# Designing a nanobody against YtxJ

The target is the bacillithiol system redox-active protein YtxJ from Bacillaceae.

Target sequence: MELLTTKEAFEQAVKNNASLVLLKHSLTCPISSKAKRQFVKFHENHEVPSYIIHIQENRDLSDYVAEYFGIKHESPQVFLIKNGEVIFDASHWNVTAKKLEKVVQ

Starting nanobody, numbered sequentially along the chain: QWQLVESGGGLVQAGGSLRLSCTASGFTSSNYVRGWYRQTAGNEREWVAFIAVAGYAEYADSVKGRFTISRDNAKNTVYLQMNSLKPEDTAVYYCATDDLDSDDDPSWGQGTPVTVSS

A model of the two together, with the target as the first chain:
Amino acid sequence: MELLTTKEAFEQAVKNNASLVLLKHSLTCPISSKAKRQFVKFHENHEVPSYIIHIQENRDLSDYVAEYFGIKHESPQVFLIKNGEVIFDASHWNVTAKKLEKVVQ
Amino acid sequence: QWQLVESGGGLVQAGGSLRLSCTASGFTSSNYVRGWYRQTAGNEREWVAFIAVAGYAEYADSVKGRFTISRDNAKNTVYLQMNSLKPEDTAVYYCATDDLDSDDDPSWGQGTPVTVSS
Repeated sequence: MELLTTKEAFEQAVKNNASLVLLKHSLTCPISSKAKRQFVKFHENHEVPSYIIHIQENRDLSDYVAEYFGIKHESPQVFLIKNGEVIFDASHWNVTAKKLEKVVQ
Repeated sequence: QWQLVESGGGLVQAGGSLRLSCTASGFTSSNYVRGWYRQTAGNEREWVAFIAVAGYAEYADSVKGRFTISRDNAKNTVYLQMNSLKPEDTAVYYCATDDLDSDDDPSWGQGTPVTVSS
């Protein structure tokens, strides 16, 4: 599980992985703390490259991700990305290991 | 099993106000988030606001400064005060509660319709 802090690192993560999961995480939000526990639970049970953006520390990157995929920013927010395309996204209370497991092959 | 009951919806003219209520009966968690989503026909539910038990609250950009979420823990009730209403606020408003100590999905109410006429 790896923190992304730059646009370049984000782009390399997307380009270098056929499948990846990305969490936008708010360090101050209780919903986001639960979402991170769910994201970690998913990562522990699957061999999918997993990345986190800390929104408060990397607002420029967080906004860039929304622009890059054309998907409205939410916090917390998770993406499943395959071959450079978002095939699943969820936000707030919908960020769960159960939902990620349904869409990961 | 606990239940969420929304109330306070209705028809209002633009610029008016409504207060939505969401009461949970049987809920016993000390660590939760409660909030509101809204939905128009053919669209996904849009997040509006939430409040944690400690009083931390957040709002969607589209409602900041107009809507206020608050709680009355003695009544196990959360309120959404909606001021300066616009026609685009027209939606069915759903209350949801999430137990932060549980892996369970959030519980949702049945929804209360709000119509803002121009």

All structures and binding effects described here come from computational prediction, not from laboratory measurement.

## CDR3 and target Lys34

Round 1. Binder Arg34 grazes target Trp93, and binder Ser102 makes a backbone hydrogen bond to target Lys34. Are Arg34Gln and Ser102Asp worth making together?

Result: Not for binding; little change is expected, and the starting design remains the incumbent. Gln34 still grazes the tryptophan, while Asp102 keeps the hydrogen bond and adds a salt bridge to the lysine. Another charge may add little to an already acidic loop.

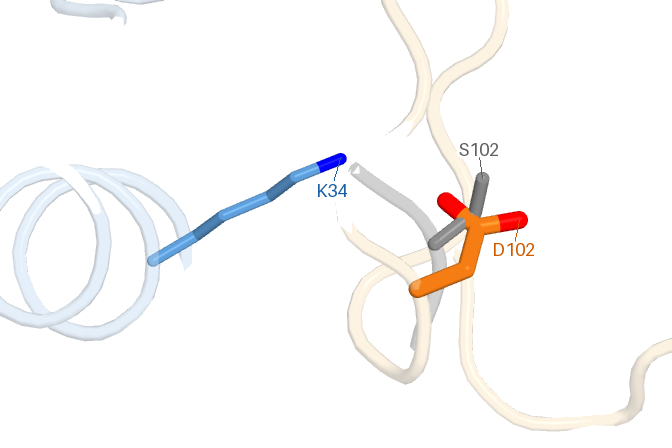
Ser102Asp beside target Lys34, with the old side chain gray, the new one orange and the target blue. Each close-up shows one of several predicted models, with close polar atoms joined by dashes; a bond that most other predictions lack is treated as absent in the text.

Round 2. Binder Asp98 packs against target Lys34 and Trp93, forming a salt bridge with the lysine. Is Asp98Pro an upgrade or a downgrade?

Result: A predicted downgrade. No reliable binding pose emerges. Proline removes the charge and restricts the backbone, either of which could unsettle CDR3.

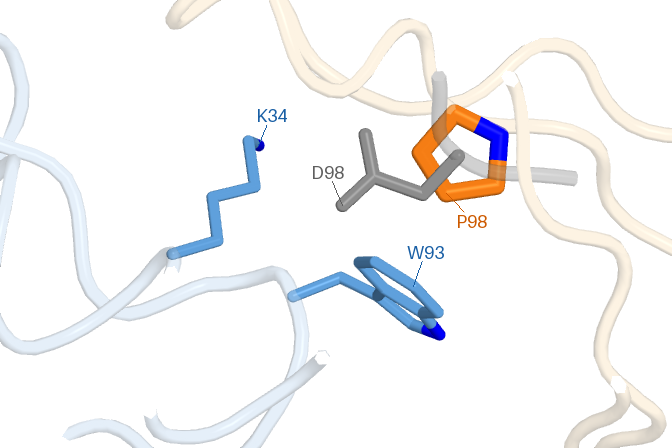
Asp98Pro with target Lys34 and Trp93.

## The nonpolar patch and its polar edge

Round 3. In binder CDR2, Phe50 rests on target Cys29 and Ile31, and Ala52 brushes target Pro30. What consequence do Phe50Asp and Ala52Trp have?

Result: Predicted binding weakens. The complex cannot be modelled confidently. A charge against a nonpolar surface, the added bulk, or both may be responsible.

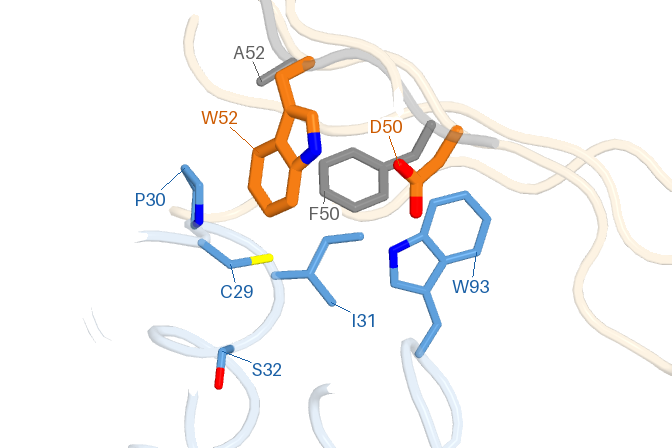
Phe50Asp and Ala52Trp near target Cys29, Pro30, Ile31 and Trp93.

Round 4. Binder Ala96, in CDR3, lies against target Trp93. Is Ala96Trp worth making?

Result: Probably not; binding is predicted to fall. The pose becomes uncertain, perhaps because a large ring cannot fit where a methyl group already reaches the target.

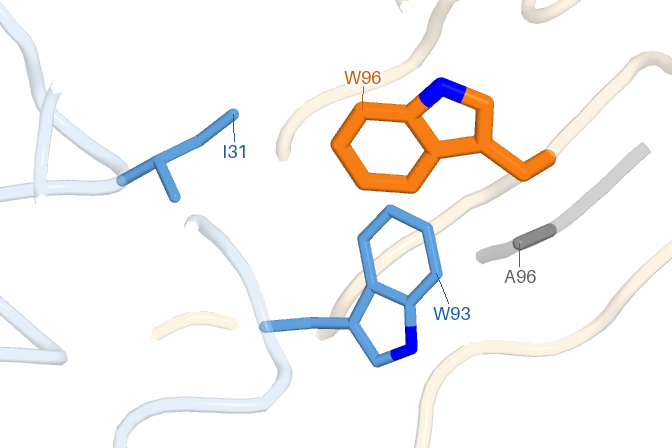
Ala96Trp with target Ile31 and Trp93.

Round 5. Binder Asp103, in CDR3, hydrogen-bonds to target Gln38 and forms a salt bridge with target Lys41. Is Asp103Thr an upgrade or a downgrade?

Result: A downgrade in the prediction, with no dependable pose. Threonine can hydrogen-bond but cannot form a salt bridge, which suggests that the charge matters.

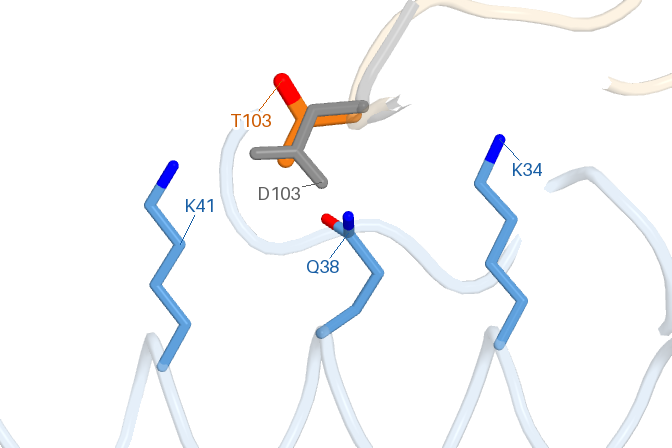
Asp103Thr near target Lys34, Gln38 and Lys41.

Round 6. Binder Tyr56, in CDR2, covers target Cys29 and Pro30. What does Tyr56Phe do to binding?

Result: Binding is expected to weaken, and the nanobody's placement becomes unclear. Only a hydroxyl is removed, so the packing contacts do not explain the loss.

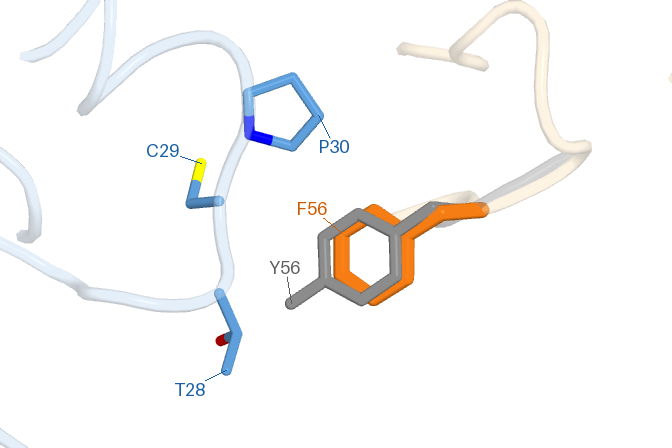
Tyr56Phe with target Thr28, Cys29 and Pro30.

Round 7. Binder Ala96 still meets target Trp93. Is Ala96Val worthwhile?

Result: Not for binding in this design; about the same strength is expected, and the incumbent stays. Val96 keeps the contact, and binder Trp47 now also reaches target Trp93. Valine apparently fits more easily than tryptophan.

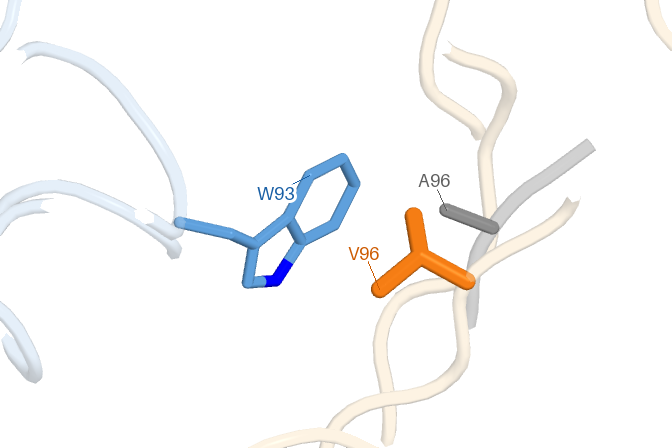
Ala96Val beside target Trp93.

Round 8. Binder Val33, in CDR1, packs against target Ile31 and Trp93; binder Ala57, in CDR2, has no lasting target contact. Is Val33Ala with Ala57Thr an upgrade or a downgrade?

Result: A predicted upgrade, and both substitutions enter the incumbent. Ala33 keeps the same partners, and Thr57 gains none. The contacts do not explain the improvement, and neither substitution can be credited alone.

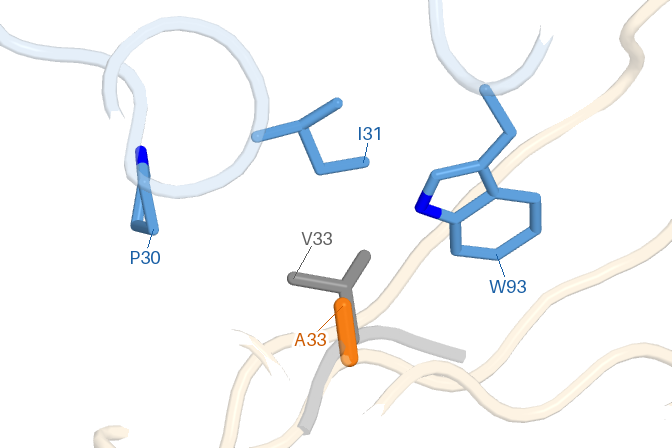
Val33Ala near target Pro30, Ile31 and Trp93.

## CDR2 and CDR3 along the target's loop and helix

Round 9. Binder Asp101, in CDR3, only skims target Arg37. What consequence does Asp101Gly have?

Result: Predicted binding becomes much weaker, with no trustworthy pose. So light a contact hardly accounts for this. Glycine may loosen the loop, or the lost charge may matter near the target's basic helix.

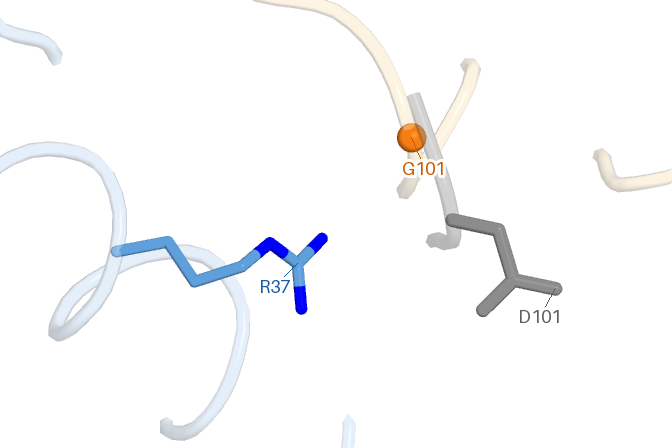
Asp101Gly beside target Arg37.

Round 10. Binder Phe50 now contacts target Cys29, Ile31 and Trp93, while binder Tyr56 covers target Cys29 and Pro30. Are Phe50Leu and Tyr56His worth making?

Result: Probably not; a fall in binding is predicted. The pose is unresolved. The smaller, more polar histidine may replace tyrosine poorly, though this pair does not separate the two effects.

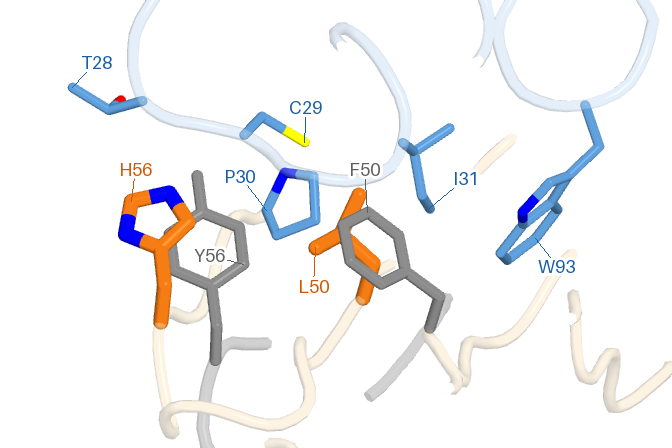
Phe50Leu and Tyr56His near target Cys29, Pro30, Ile31 and Trp93.

Round 11. In binder CDR2, Ala52 now sits against target Pro30, and Glu58 lightly contacts target Cys29, Ser75 and His92. Is Ala52Gly with Glu58Asp an upgrade or a downgrade?

Result: A modelled downgrade. Both side chains shorten, but without a reliable complex the cause remains unclear.

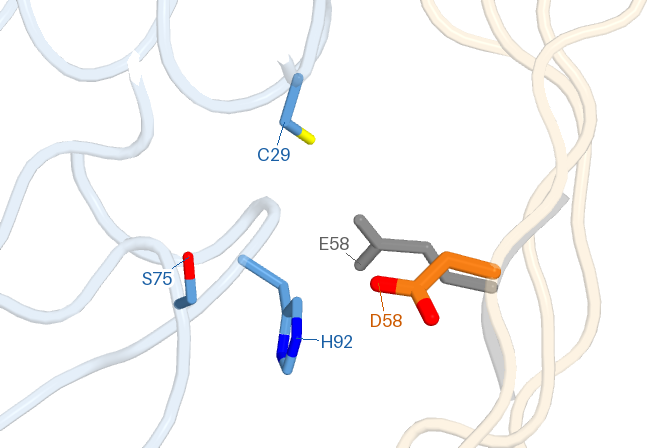
Glu58Asp with target Cys29, Ser75 and His92.

Round 12. Binder Phe50 lies on target Cys29, Ile31 and Trp93. Binder Leu100, in CDR3, packs against target Pro30 and Ile31 and makes a backbone hydrogen bond to target Arg37. How do Phe50Arg and Leu100Asn affect binding?

Result: Binding is predicted to become far weaker, and no convincing pose appears. Both substitutions bring polar groups to a nonpolar surface, which probably offers little compensation for the water they must shed.

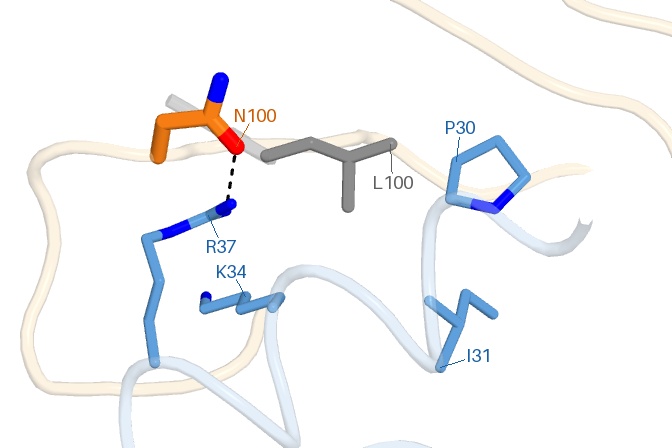
Leu100Asn near target Pro30, Ile31, Lys34 and Arg37.

Round 13. Binder Pro106, late in CDR3, leans on target Trp93. Is Pro106Ser worth making?

Result: Probably not; a large loss of binding is predicted, and the placement is uncertain. Serine likely sacrifices both the ring's packing and its restraint on the loop.

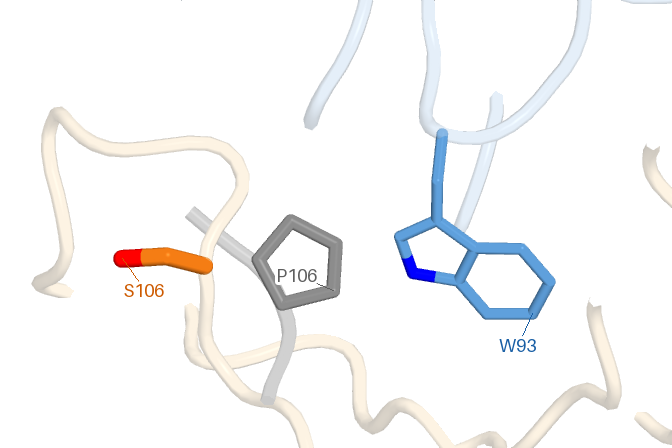
Pro106Ser beside target Trp93.

Round 14. Binder Tyr56 contacts target Cys29 and Pro30, and binder Leu100 contacts target Pro30, Ile31 and Arg37. Is Tyr56Met with Leu100Ile an upgrade or a downgrade?

Result: A steep predicted downgrade, without a dependable pose. Both replacements are hydrophobic, so shape may matter: methionine lacks the ring, and isoleucine branches closer to the backbone. Either could be responsible.

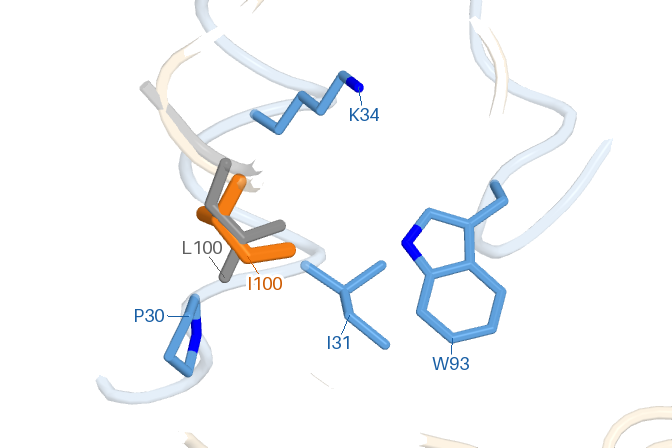
Leu100Ile with target Pro30, Ile31, Lys34 and Trp93.

## Around target Pro30, Ile31 and Trp93

Round 15. Binder Phe50 packs against target Cys29, Ile31 and Trp93, and binder Glu58 brushes target Cys29, Ser75 and His92. What consequence do Phe50Leu and Glu58Asp have?

Result: Predicted binding strengthens, and both substitutions join the incumbent. Leu50 contacts target Ile31 and Trp93, while Asp58 has no persistent target partner. Binder Trp47 gains contact with target Trp93, and binder Ala33 loses target Ile31. Repacking around the target tryptophan may help. Each substitution belongs to an earlier losing pair, so a pair's outcome is no verdict on its members.

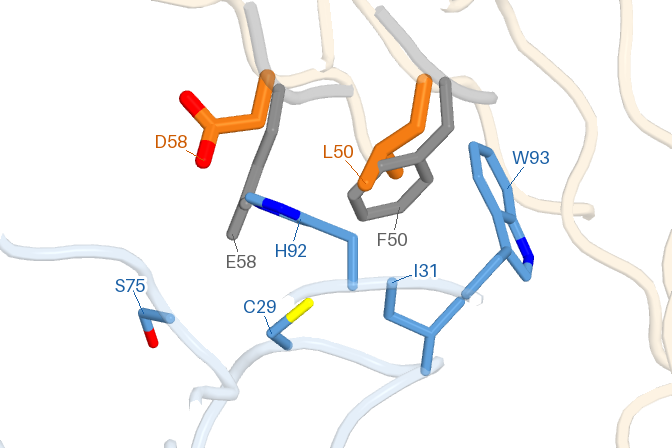
Phe50Leu and Glu58Asp near target Cys29, Ile31, Ser75, His92 and Trp93.

Round 16. Binder Ala96 touches target Trp93 in this incumbent too. Is Ala96Val worth making here?

Result: Probably, yes. A large gain in binding is predicted, and Val96 is carried forward. It contacts the same tryptophan, perhaps filling the space more snugly. The same substitution is neutral in round 7, so its value depends on the intervening changes, possibly the smaller side chains at binder positions 33 and 50.

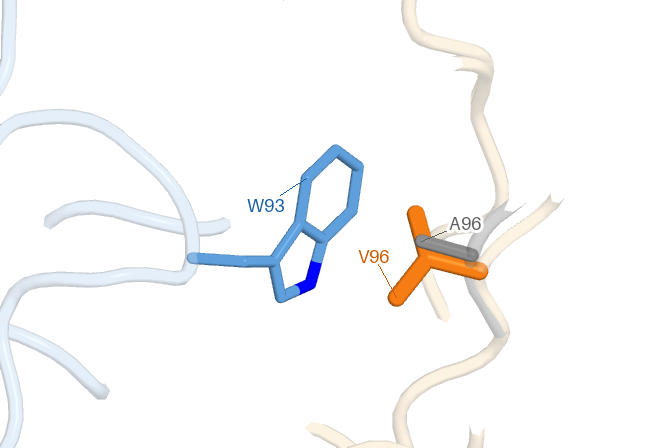
Ala96Val with target Trp93.

Round 17. Binder Leu100 now nestles against target Pro30, Ile31 and Lys34, keeping its backbone hydrogen bond to target Arg37. Is Leu100Tyr an upgrade or a downgrade?

Result: A large computed downgrade. Tyr100 retains the other contacts but loses target Ile31. A flat ring probably matches this surface less well than leucine's forked tip.

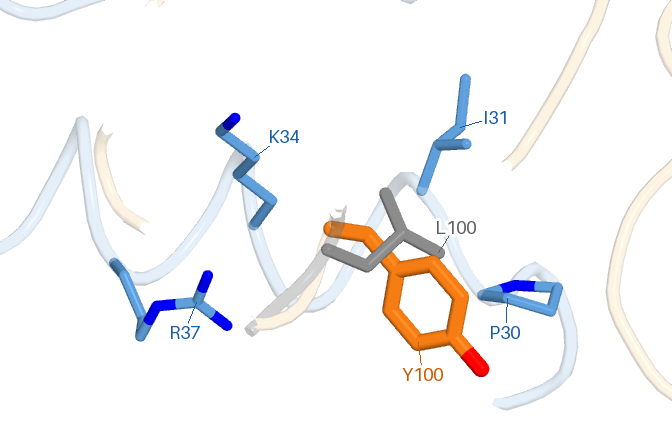
Leu100Tyr near target Pro30, Ile31, Lys34 and Arg37.

Round 18. Binder Gly35, in CDR1, just reaches target Trp93, while binder Leu100 contacts target Pro30, Ile31, Lys34 and Arg37. What do Gly35Tyr and Leu100Val do to binding?

Result: Binding is expected to become much weaker. Tyr35 packs against target Ile31, His92 and Trp93, and binder Asp103 gains a hydrogen bond to target Gln38. However, Val100 loses target Pro30 and Lys34. Target Trp93 also loses its packing with binder Ala33 and Trp47, and its backbone's hydrogen bond with binder Tyr37. The new tyrosine may displace better contacts, valine may be too short, or both.

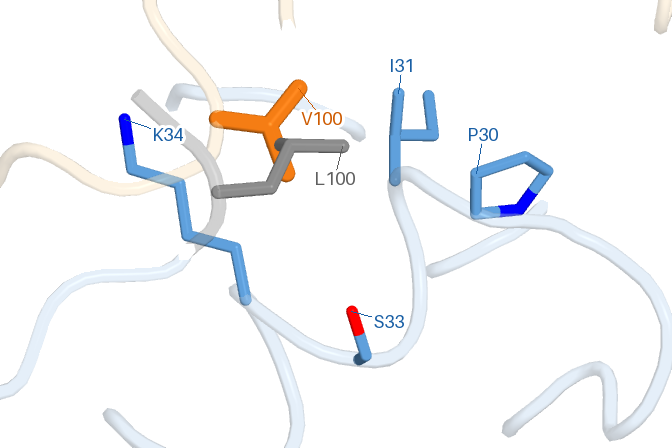
Leu100Val with target Pro30, Ile31, Ser33 and Lys34.

Round 19. Binder Ala52 rests on target Pro30. Is Ala52Gly worth making alone?

Result: Probably, yes. A gain in binding is predicted, and Gly52 enters the incumbent. It only grazes the proline, which binder Leu50 now packs against. Removing the methyl group may let the leucine settle closer.

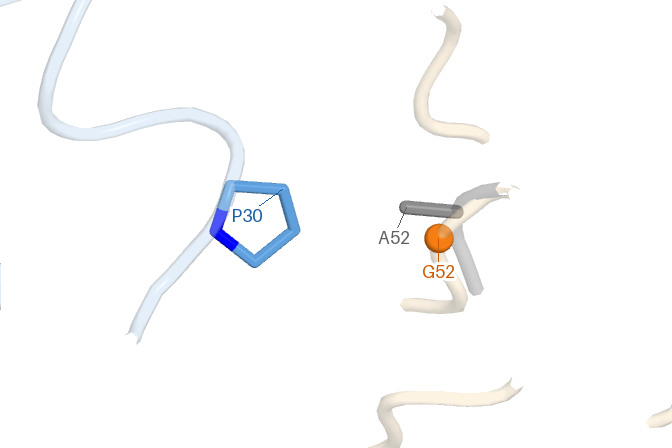
Ala52Gly beside target Pro30.

## The whole interface

The best design carries Val33Ala, Phe50Leu, Ala52Gly, Ala57Thr, Glu58Asp and Ala96Val. It is predicted to bind far better than the start, with a confidently modelled interface.

Final sequence: QWQLVESGGGLVQAGGSLRLSCTASGFTSSNYARGWYRQTAGNEREWVALIGVAGYTDYADSVKGRFTISRDNAKNTVYLQMNSLKPEDTAVYYCVTDDLDSDDDPSWGQGTPVTVSS

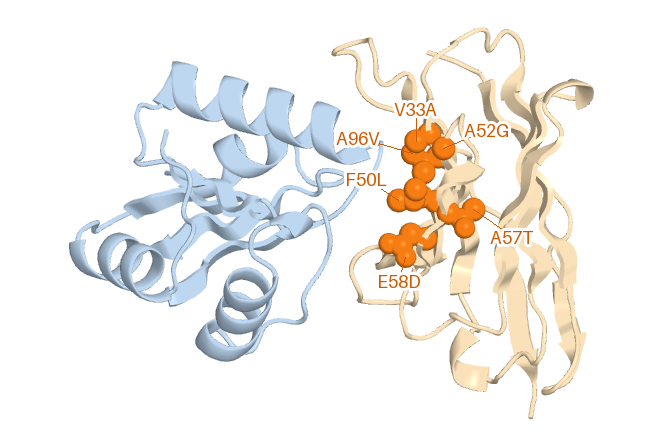
The final complex, with the target pale blue, the binder pale orange and side chains that differ from the start as orange spheres.

The predictions favor a fitted, largely nonpolar enclosure for target Trp93, built from binder Ala33, Tyr37, Trp47, Leu50, Val96 and Pro106, with hydrogen bonds from binder Tyr37 and Asp98. Over target Thr28 to Ile31, they favor binder Tyr56 and leucines at 50 and 100, with glycine at 52 in this setting.

The target's basic residues suit an acidic CDR3. Binder Asp98, Asp103 and Asp105 pair with target Lys34, Arg37 and Lys98, respectively, while binder Asp99, Leu100, Ser102 and Asp104 add backbone hydrogen bonds.

The predictions argue against tryptophan at binder position 96 and against replacing binder Tyr56, Asp98, Leu100, Asp101, Asp103 or Pro106. Charge at 50 and large rings at 35 or 52 also look unfavorable, although that evidence comes only from paired substitutions.